Engineer: Which surface of the target does the binder cover?

Analyst: A patch of helices, strands and a loop on a winged helix DNA-binding domain-containing protein from Euryarchaeota. Every structure and binding effect here is computed, not measured.

Engineer: The target sequence is MELDKLVHQPTRLQIFTHLYANGETTFSALASALDLTEGNLASHIERMEDADCVTVEKTFVDRKPRTTYELTDRGEALFESHIESLESLIDQIDSDDGSA

The starting nanobody, numbered sequentially rather than by antibody convention, is QVQLQESGGGLVQPGGSLRLSCAASGFTFDDYDMSWVRQAPGEGREWVSYILSHSGKTYYADSVKGRFTIARDNVKNTLYLLMDSLKSDDTAVYYCARIPIYGPDVDGPSELIVWGQGTQVTVSS

Predicted complex (target, then binder):
Amino acid sequence: MELDKLVHQPTRLQIFTHLYANGETTFSALASALDLTEGNLASHIERMEDADCVTVEKTFVDRKPRTTYELTDRGEALFESHIESLESLIDQIDSDDGSA
Amino acid sequence: QVQLQESGGGLVQPGGSLRLSCAASGFTFDDYDMSWVRQAPGEGREWVSYILSHSGKTYYADSVKGRFTIARDNVKNTLYLLMDSLKSDDTAVYYCARIPIYGPDVDGPSELIVWGQGTQVTVSS
């Protein structure tokens, strides 16, 4: 099975999916949307950033710096490739059942 | 083992200057953003200044812009805040903060941010 281990991890798959579907998202919004602890989210983002799959942007407005995340081109490509692999796996199962 | 120790606070006259220092240990200093945050008596914490780990780019709250300068010394693992033209409104405990690049927002308390113990700055007027 050729599933990308960075993308296939259950929490990271949800992070990839959210960023792919919604674009740039704040730390707070992402943690809330996925019901993640701060430590869990930060750890997964770090792994994604180390692999050049997410960019981290700091926005500084009066008293309130915010951190936002967005998939890189590489991150989008890895996610899309992963989805294609899952689709192929699903097609194999459906083909085995439906080709009778 | 991660430690931040602020120093350099004290009593100063309005219009005076101070230099705050924050000695860091127990982590790779260059890998983190650093920030100064202050808390006046009976008030919440107020972000003062921020310096990015990667670019070294600096940012300031409007209330201190033009008067305060944040700097970092990656050889000595020390963060600085140079404060000029001090006003009574600047009276507060000043905290050094280590900020992970990957989060969190500085909206409220976070277990991911490491704080020092603070150093008191008092501008008498």
């Amino acid at each position: 099975m050729e599933l990308d281990k960075l993308v296939h991890q259950p929490t990271r798959l949800q992070i990839f999916t959210h960023l792919y579907a919604n674009g740039e998202t704040t730390f707070s919004a992402l943690a809330s949307a996925l019901d993640l602890t701060e430590g869990n989210l930060a750890s997964h983002i770090e792994r994604m950033e180390d692999a050049d799959c997410v960019t981290v942007e700091k926005t500084f407005v009066d008293r309130k710096p915010r951190t936002t995340y967005e998939l890189t081109d590489r991150g989008e490509a890895l996610f899309e490739s992963h989805i294609e692999s899952l689709e192929s796996l699903i097609d194999q199962i459906d083909s085995d059942d439906g080709s009778a | 083992q991660v430690q931040l120790q602020e120093s350099g606070g004290g009593l100063v006259q309005p219009g005076g200057s101070l230099r705050l220092s924050c000695a860091a240990s127990g982590f790779t200093f260059d890998d983190y953003d650093m920030s100064w945050v202050r808390q006046a008596p009976g008030e919440g914490r107020e972000w003062v200044s921020y310096i990015l780990s990667h670019s070294g780019k600096t940012y300031y709250a409007d209330s201190v812009k033009g008067r305060f300068t944040i700097a970092r010394d990656n050889v000595k693992n020390t963060l600085y805040l140079l404060m000029d033209s001090l006003k009574s409104d600047d009276t507060a405990v000043y905290y050094c903060a280590r900020i992970p690049i990957y989060g969190p927002d500085v909206d409220g308390p976070s277990e991911l941010i490491v704080w020092g113990q603070g150093t008191q700055v008092t501008v008498s007027s």

How do they meet?

Analyst: The binder's framework W47 and CDR2 tyrosines Y50 and Y59 rest on target F60, while D33 in CDR1 pairs with target K58. CDR3 reaches across to the helices.

Engineer: Is the CDR3 variant Y102F/L112K an upgrade or a downgrade for binding?

Analyst: A predicted downgrade. Binder Y102 lay against target I45, E46, E49 and V56, and L112 against target E38 and G39. The variant has no reliable placement, so the contacts cannot say whether the missing hydroxyl or the added charge matters.

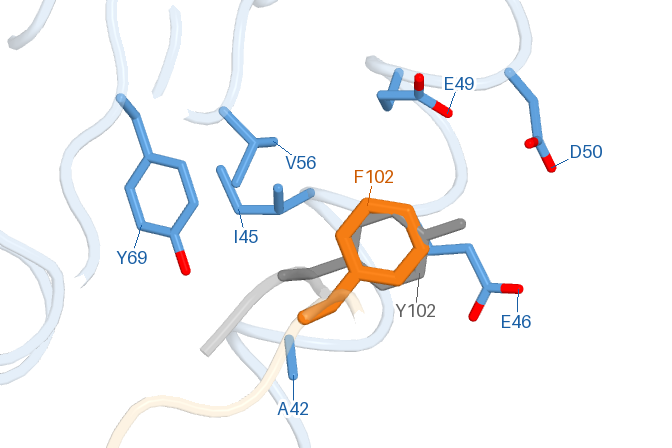
Y102F near target I45, E46, E49 and V56, with the old side chain gray, the new one orange and target residues blue. Each close-up shows one of several predicted models, with close polar atoms joined by dashes; the text goes by what most predictions agree on, which may be fewer bonds.

Engineer: True or false: S55T/G108E would outperform the incumbent, our best design so far.

Analyst: True, by a large predicted margin, and it becomes the incumbent. In CDR3, E108 hydrogen-bonds to target S28, where glycine made no steady contact. Neither residue at CDR2 position 55 holds a contact, so glutamate is the likelier contributor, though it is not isolated. Binder D105 also gains contacts with target T67 while losing its salt bridge to R66.

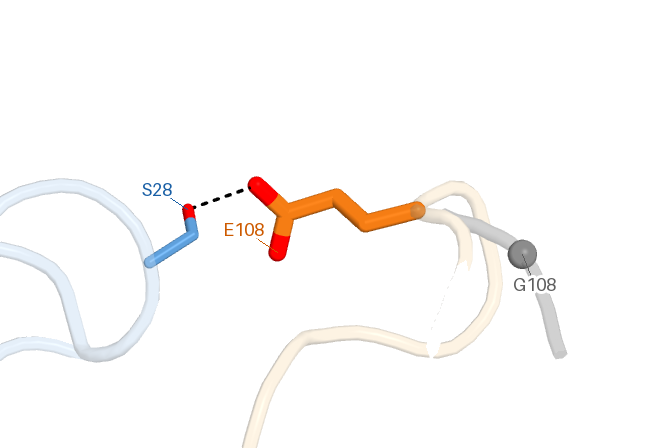
G108E beside target S28.

Engineer: What happens to binding with G103D/L112I in CDR3?

Analyst: It probably deteriorates sharply, and no dependable pose emerges. The backbone of binder G103 hydrogen-bonded to target Y69, and L112 touched target E38. There may be little room for a side chain at 103.

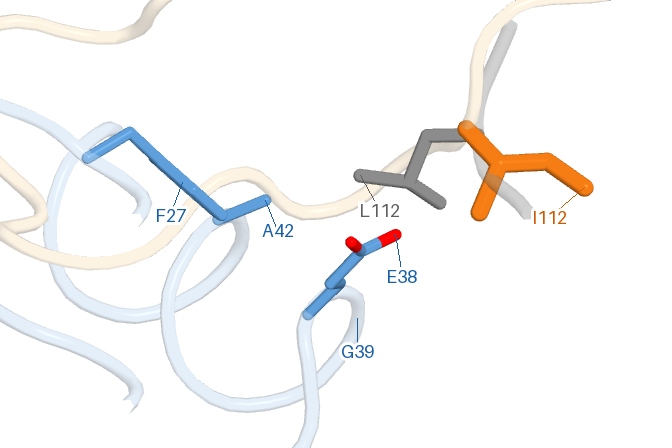
L112I, laid onto the earlier design's pose, near target F27 and E38.

Engineer: Is L52Y/P104L an upgrade or a downgrade?

Analyst: A large predicted downgrade. In CDR2, Y52 adds a hydrogen bond to the backbone of target K58, but binder Y50 loses its bond to that lysine. In CDR3, leucine sits against target P65, leaving the F27 and E38 surface that proline covered. Proline's rigidity may help shape this loop.

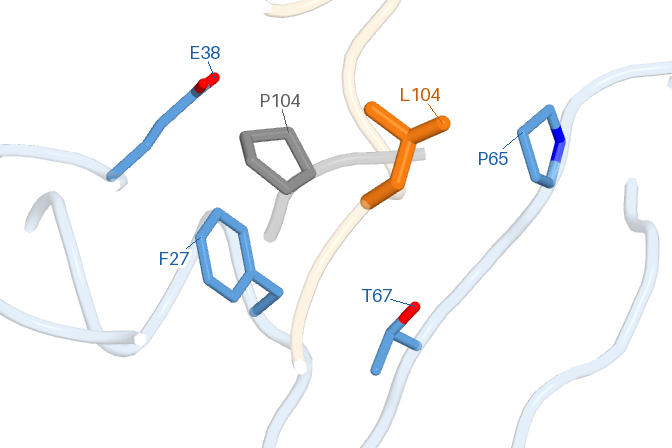
P104L among target F27, E38, P65 and T67.

Engineer: True or false: I101K/L112Q would beat the incumbent.

Analyst: True, it is predicted to bind better, and both CDR3 substitutions carry forward. Binder position 101 still only grazes target Y69, and 112 still rests on target E38. Polar side chains may suit these spots, but the contacts don't explain the gain.

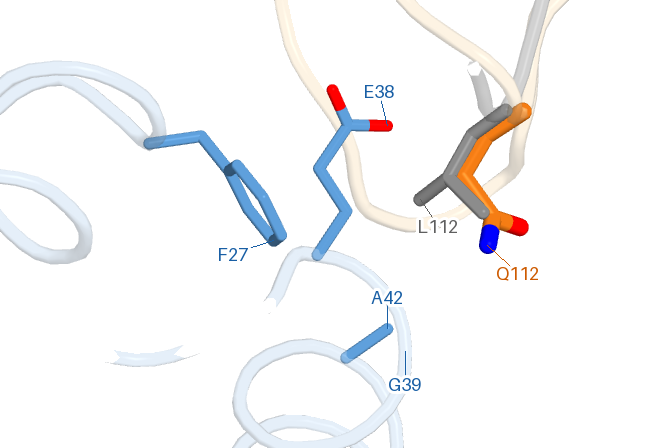
L112Q near target F27, E38, G39 and A42.

Engineer: What happens when the binder carries Y50F/P104L?

Analyst: Binding probably falls steeply. Phenylalanine keeps the packing on target F60 and P65 but lacks the hydroxyl that bonded to K58. Binder L104 again leaves target F27 and E38, bonding through its backbone to T67. The pose shifts, and binder E108 releases target S28.

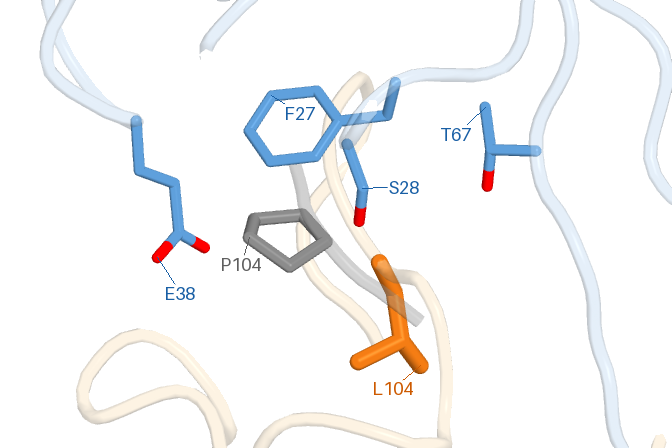
P104L with target F27, S28, E38 and T67.

Engineer: Upgrade or downgrade: D33W/P104L?

Analyst: A large downgrade in the prediction, with no trustworthy pose. Tryptophan cannot reproduce the salt bridge from binder D33 to target K58. P104L is common to three heavy losses, which casts suspicion on it, although it never appears alone.

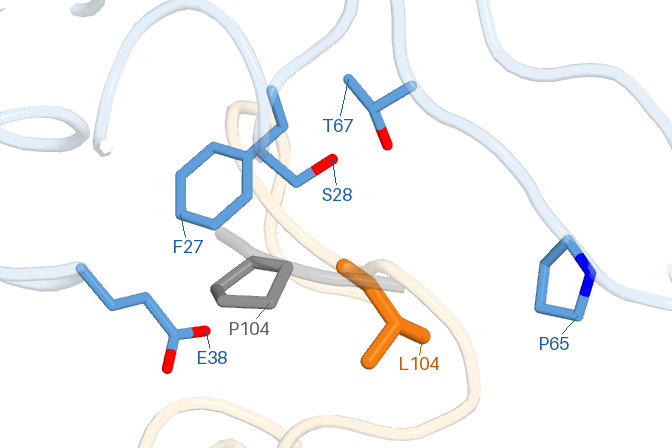
P104L near target F27, E38, P65 and T67.

Engineer: True or false: D107Y/P109R in CDR3 would outperform the incumbent.

Analyst: False, it is expected to underperform. Tyrosine trades a salt bridge with target K64 for simple packing. Arginine pairs with target E38, which proline only brushed, but binder S110 and Q112 lose their contacts there, and binder D33 loses its salt bridge. The new contacts apparently fail to repay those losses.

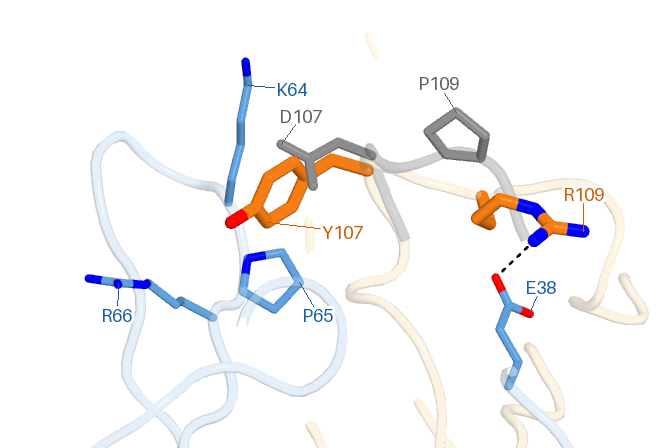
D107Y/P109R with target E38, K64 and R66.

Engineer: What does Y50R/Y59F in CDR2 do to binding?

Analyst: It probably weakens it greatly. Binder F59 still lies on target F60. R50 bonds to target T67 but puts a positive charge beside K58, formerly tyrosine's hydrogen-bond partner. Repulsion is a plausible cause.

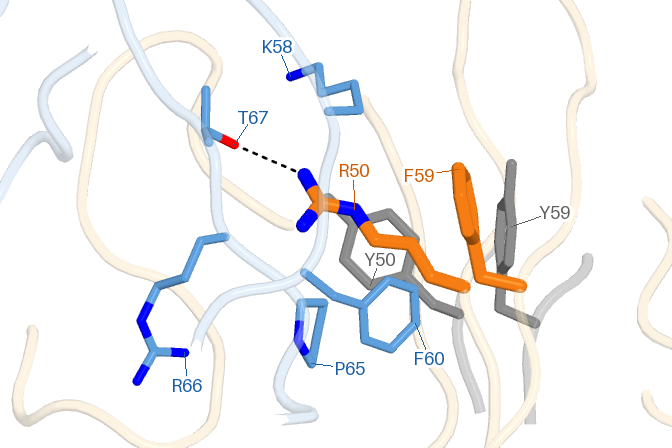
Y50R/Y59F near target K58, F60 and T67.

Engineer: Is Y50W/Y102R an upgrade or a downgrade?

Analyst: A large modelled downgrade. Binder W50 touches target K58 without the hydrogen bond. R102 forms a salt bridge with target E49 but gives up tyrosine's broad packing across A42, I45, E46 and V56, and the pose shifts. One charge pair seems a poor exchange for that coverage.

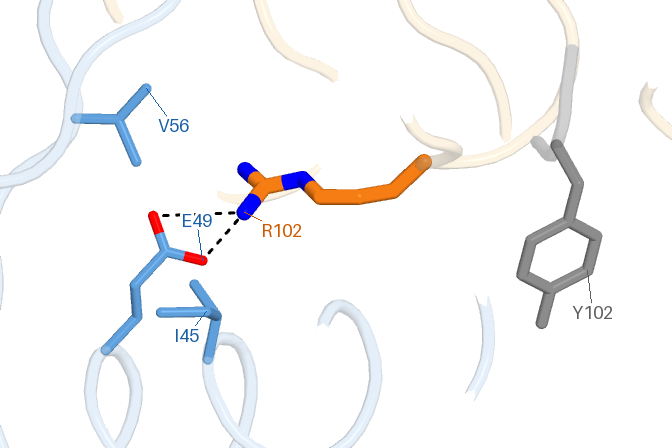
Y102R near target I45, E49 and V56, with the old binder laid onto the new pose.

Engineer: True or false: L52Q/Y59W/Y102K would bind better than the incumbent.

Analyst: False, it is predicted to do far worse. The binder docks differently: Q52 moves from the edge of target K58 to E49, and W59 from target F60 to V56, E57 and K58. Binder K102 scarcely reaches the target, suggesting that an anchor has gone.

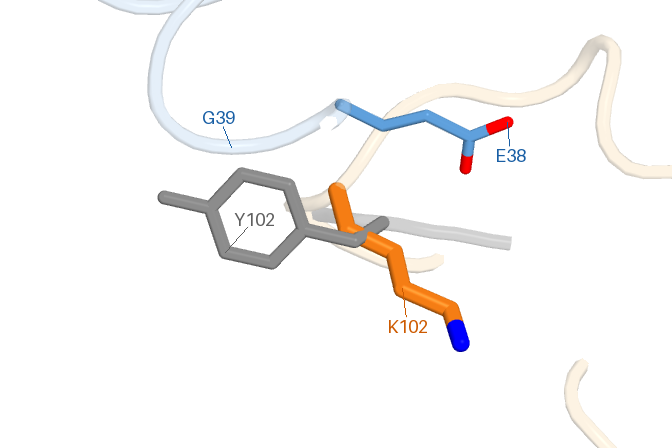
Y102K near target E38 and G39, with the old binder laid onto the new pose.

Engineer: What happens to binding with L52F/I99V/Q112M?

Analyst: It probably improves, and this becomes the incumbent. In CDR2, F52 covers target K58 and F60, where leucine only skimmed K58. In CDR3, M112 adds target F27 to its E38 contact, while V99 just brushes target K58. Added nonpolar packing may outweigh the loss of binder D33's salt bridge.

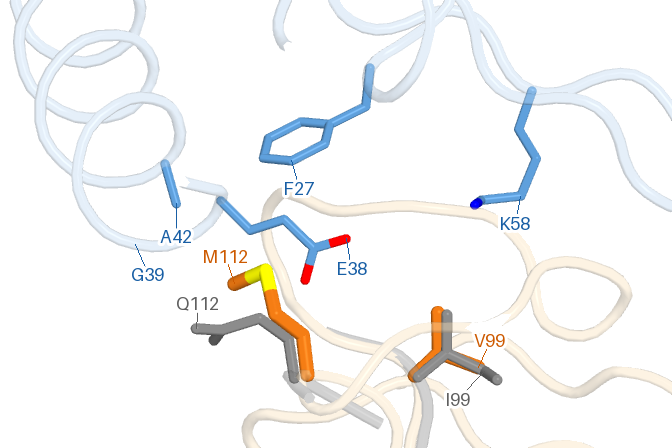
Q112M and I99V with target F27, E38 and K58.

Engineer: Upgrade or downgrade: Y50L/Y102F/G103A?

Analyst: A steep predicted downgrade, without a credible pose. It removes the hydroxyls that bonded to target K58 and E49, and adds a methyl group where the binder backbone meets target Y69. Any of these could contribute.

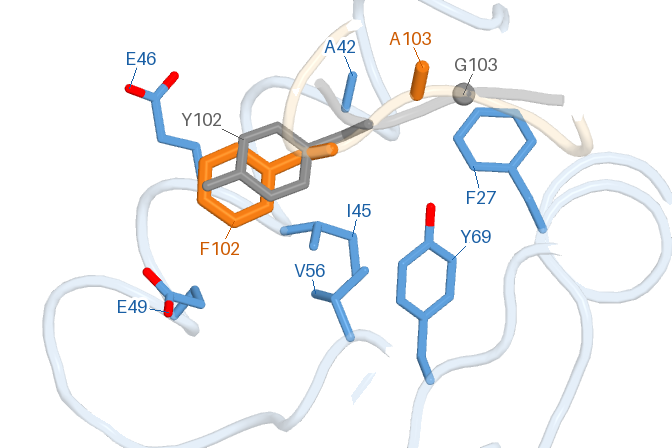
Y102F and G103A near target I45, E49, V56 and Y69.

Engineer: True or false: F52L/S110R would outperform the incumbent.

Analyst: False, its computed binding is far poorer. Restoring leucine gives up the ring's packing on target K58 and F60. In CDR3, arginine replaces serine's hydrogen bond to target E38 with a salt bridge. Lost packing may be responsible, but so may arginine's bulk.

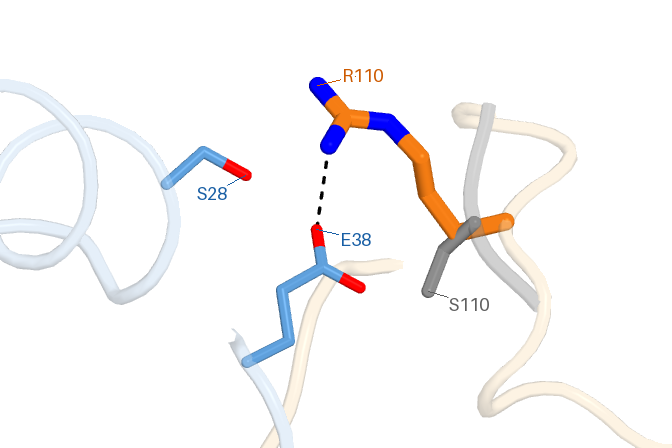
S110R beside target S28 and E38.

Engineer: What happens when CDR3 carries Y102G/D105R?

Analyst: Binding probably deteriorates badly, and the binder's placement is uncertain. Glycine removes the ring that covered the target helix. Binder D105 bonded to target T67 and lay against R66, so arginine there could meet a like charge.

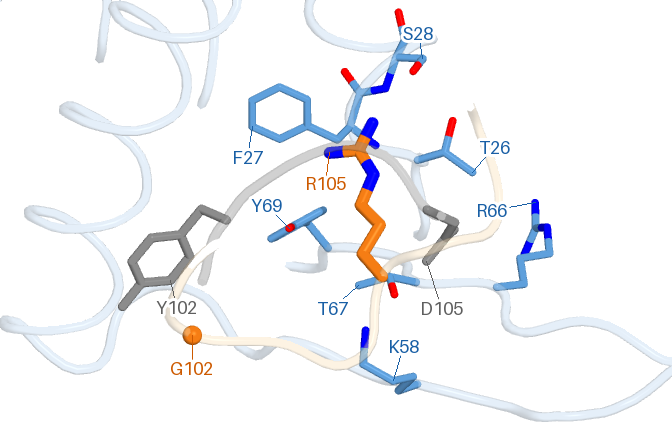
D105R and Y102G, laid onto the earlier design's pose, near target R66, T67 and Y69.

Engineer: Is G103I/P104Y/E111K an upgrade or a downgrade?

Analyst: A large expected downgrade, again with no reliable pose. Bulky residues replace the CDR3 glycine and proline that fitted against target Y69, F27 and E38, possibly distorting the loop. Binder E111 only grazed target E38, so the effect of reversing its charge is unclear.

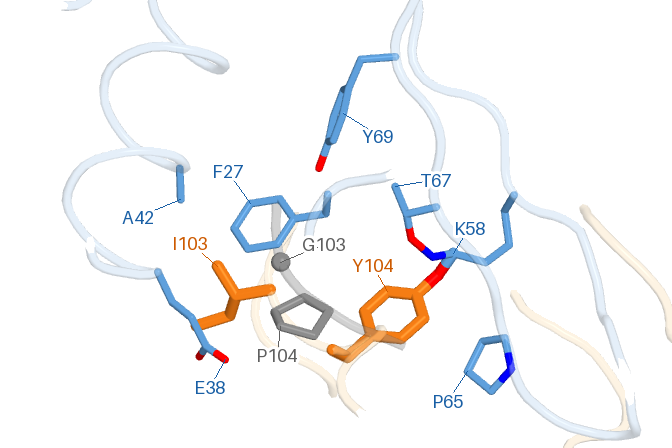
P104Y and G103I among target F27, E38, T67 and Y69.

Engineer: Which design comes out best overall?

Analyst: The one carrying L52F/S55T/I99V/I101K/G108E/L112M, predicted to bind far better than the start, with a confidently modelled interface. Its sequence is QVQLQESGGGLVQPGGSLRLSCAASGFTFDDYDMSWVRQAPGEGREWVSYIFSHTGKTYYADSVKGRFTIARDNVKNTLYLLMDSLKSDDTAVYYCARVPKYGPDVDEPSEMIVWGQGTQVTVSS

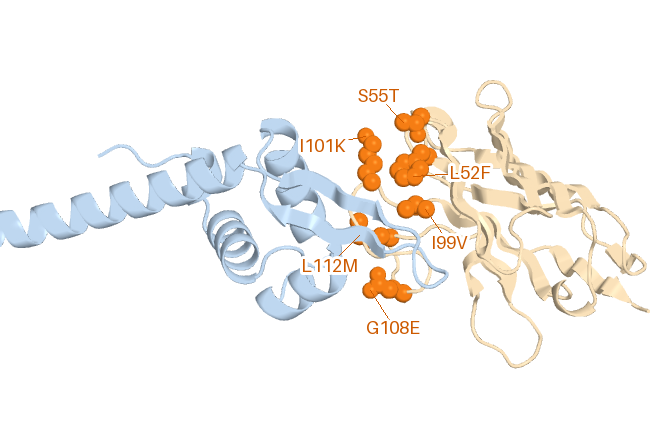
The final complex, with the target pale blue, the binder pale orange and side chains that differ from the start as orange spheres.

Engineer: So what does this target want from a binder?

Analyst: The predictions favor an aromatic cluster of binder W47, Y50, F52 and Y59 around target F60, with Y50 bonding to target K58. In CDR3 they favor tyrosine at 102 against the target helix, followed by compact G103 and rigid P104. Polar contacts complete the interface: binder D105 to target T67, D107 to target K64, E108 to target S28 and S110 to target E38. Flexible, nonpolar M112 reaches target F27.

They disfavor replacing binder Y50 or Y102, adding bulk at 103 or 104, and placing arginine beside target K58 or R66. New salt bridges to target E38 or E49 do not rescue variants that give up existing contacts. Because the substitutions always come in groups, each preference remains an inference.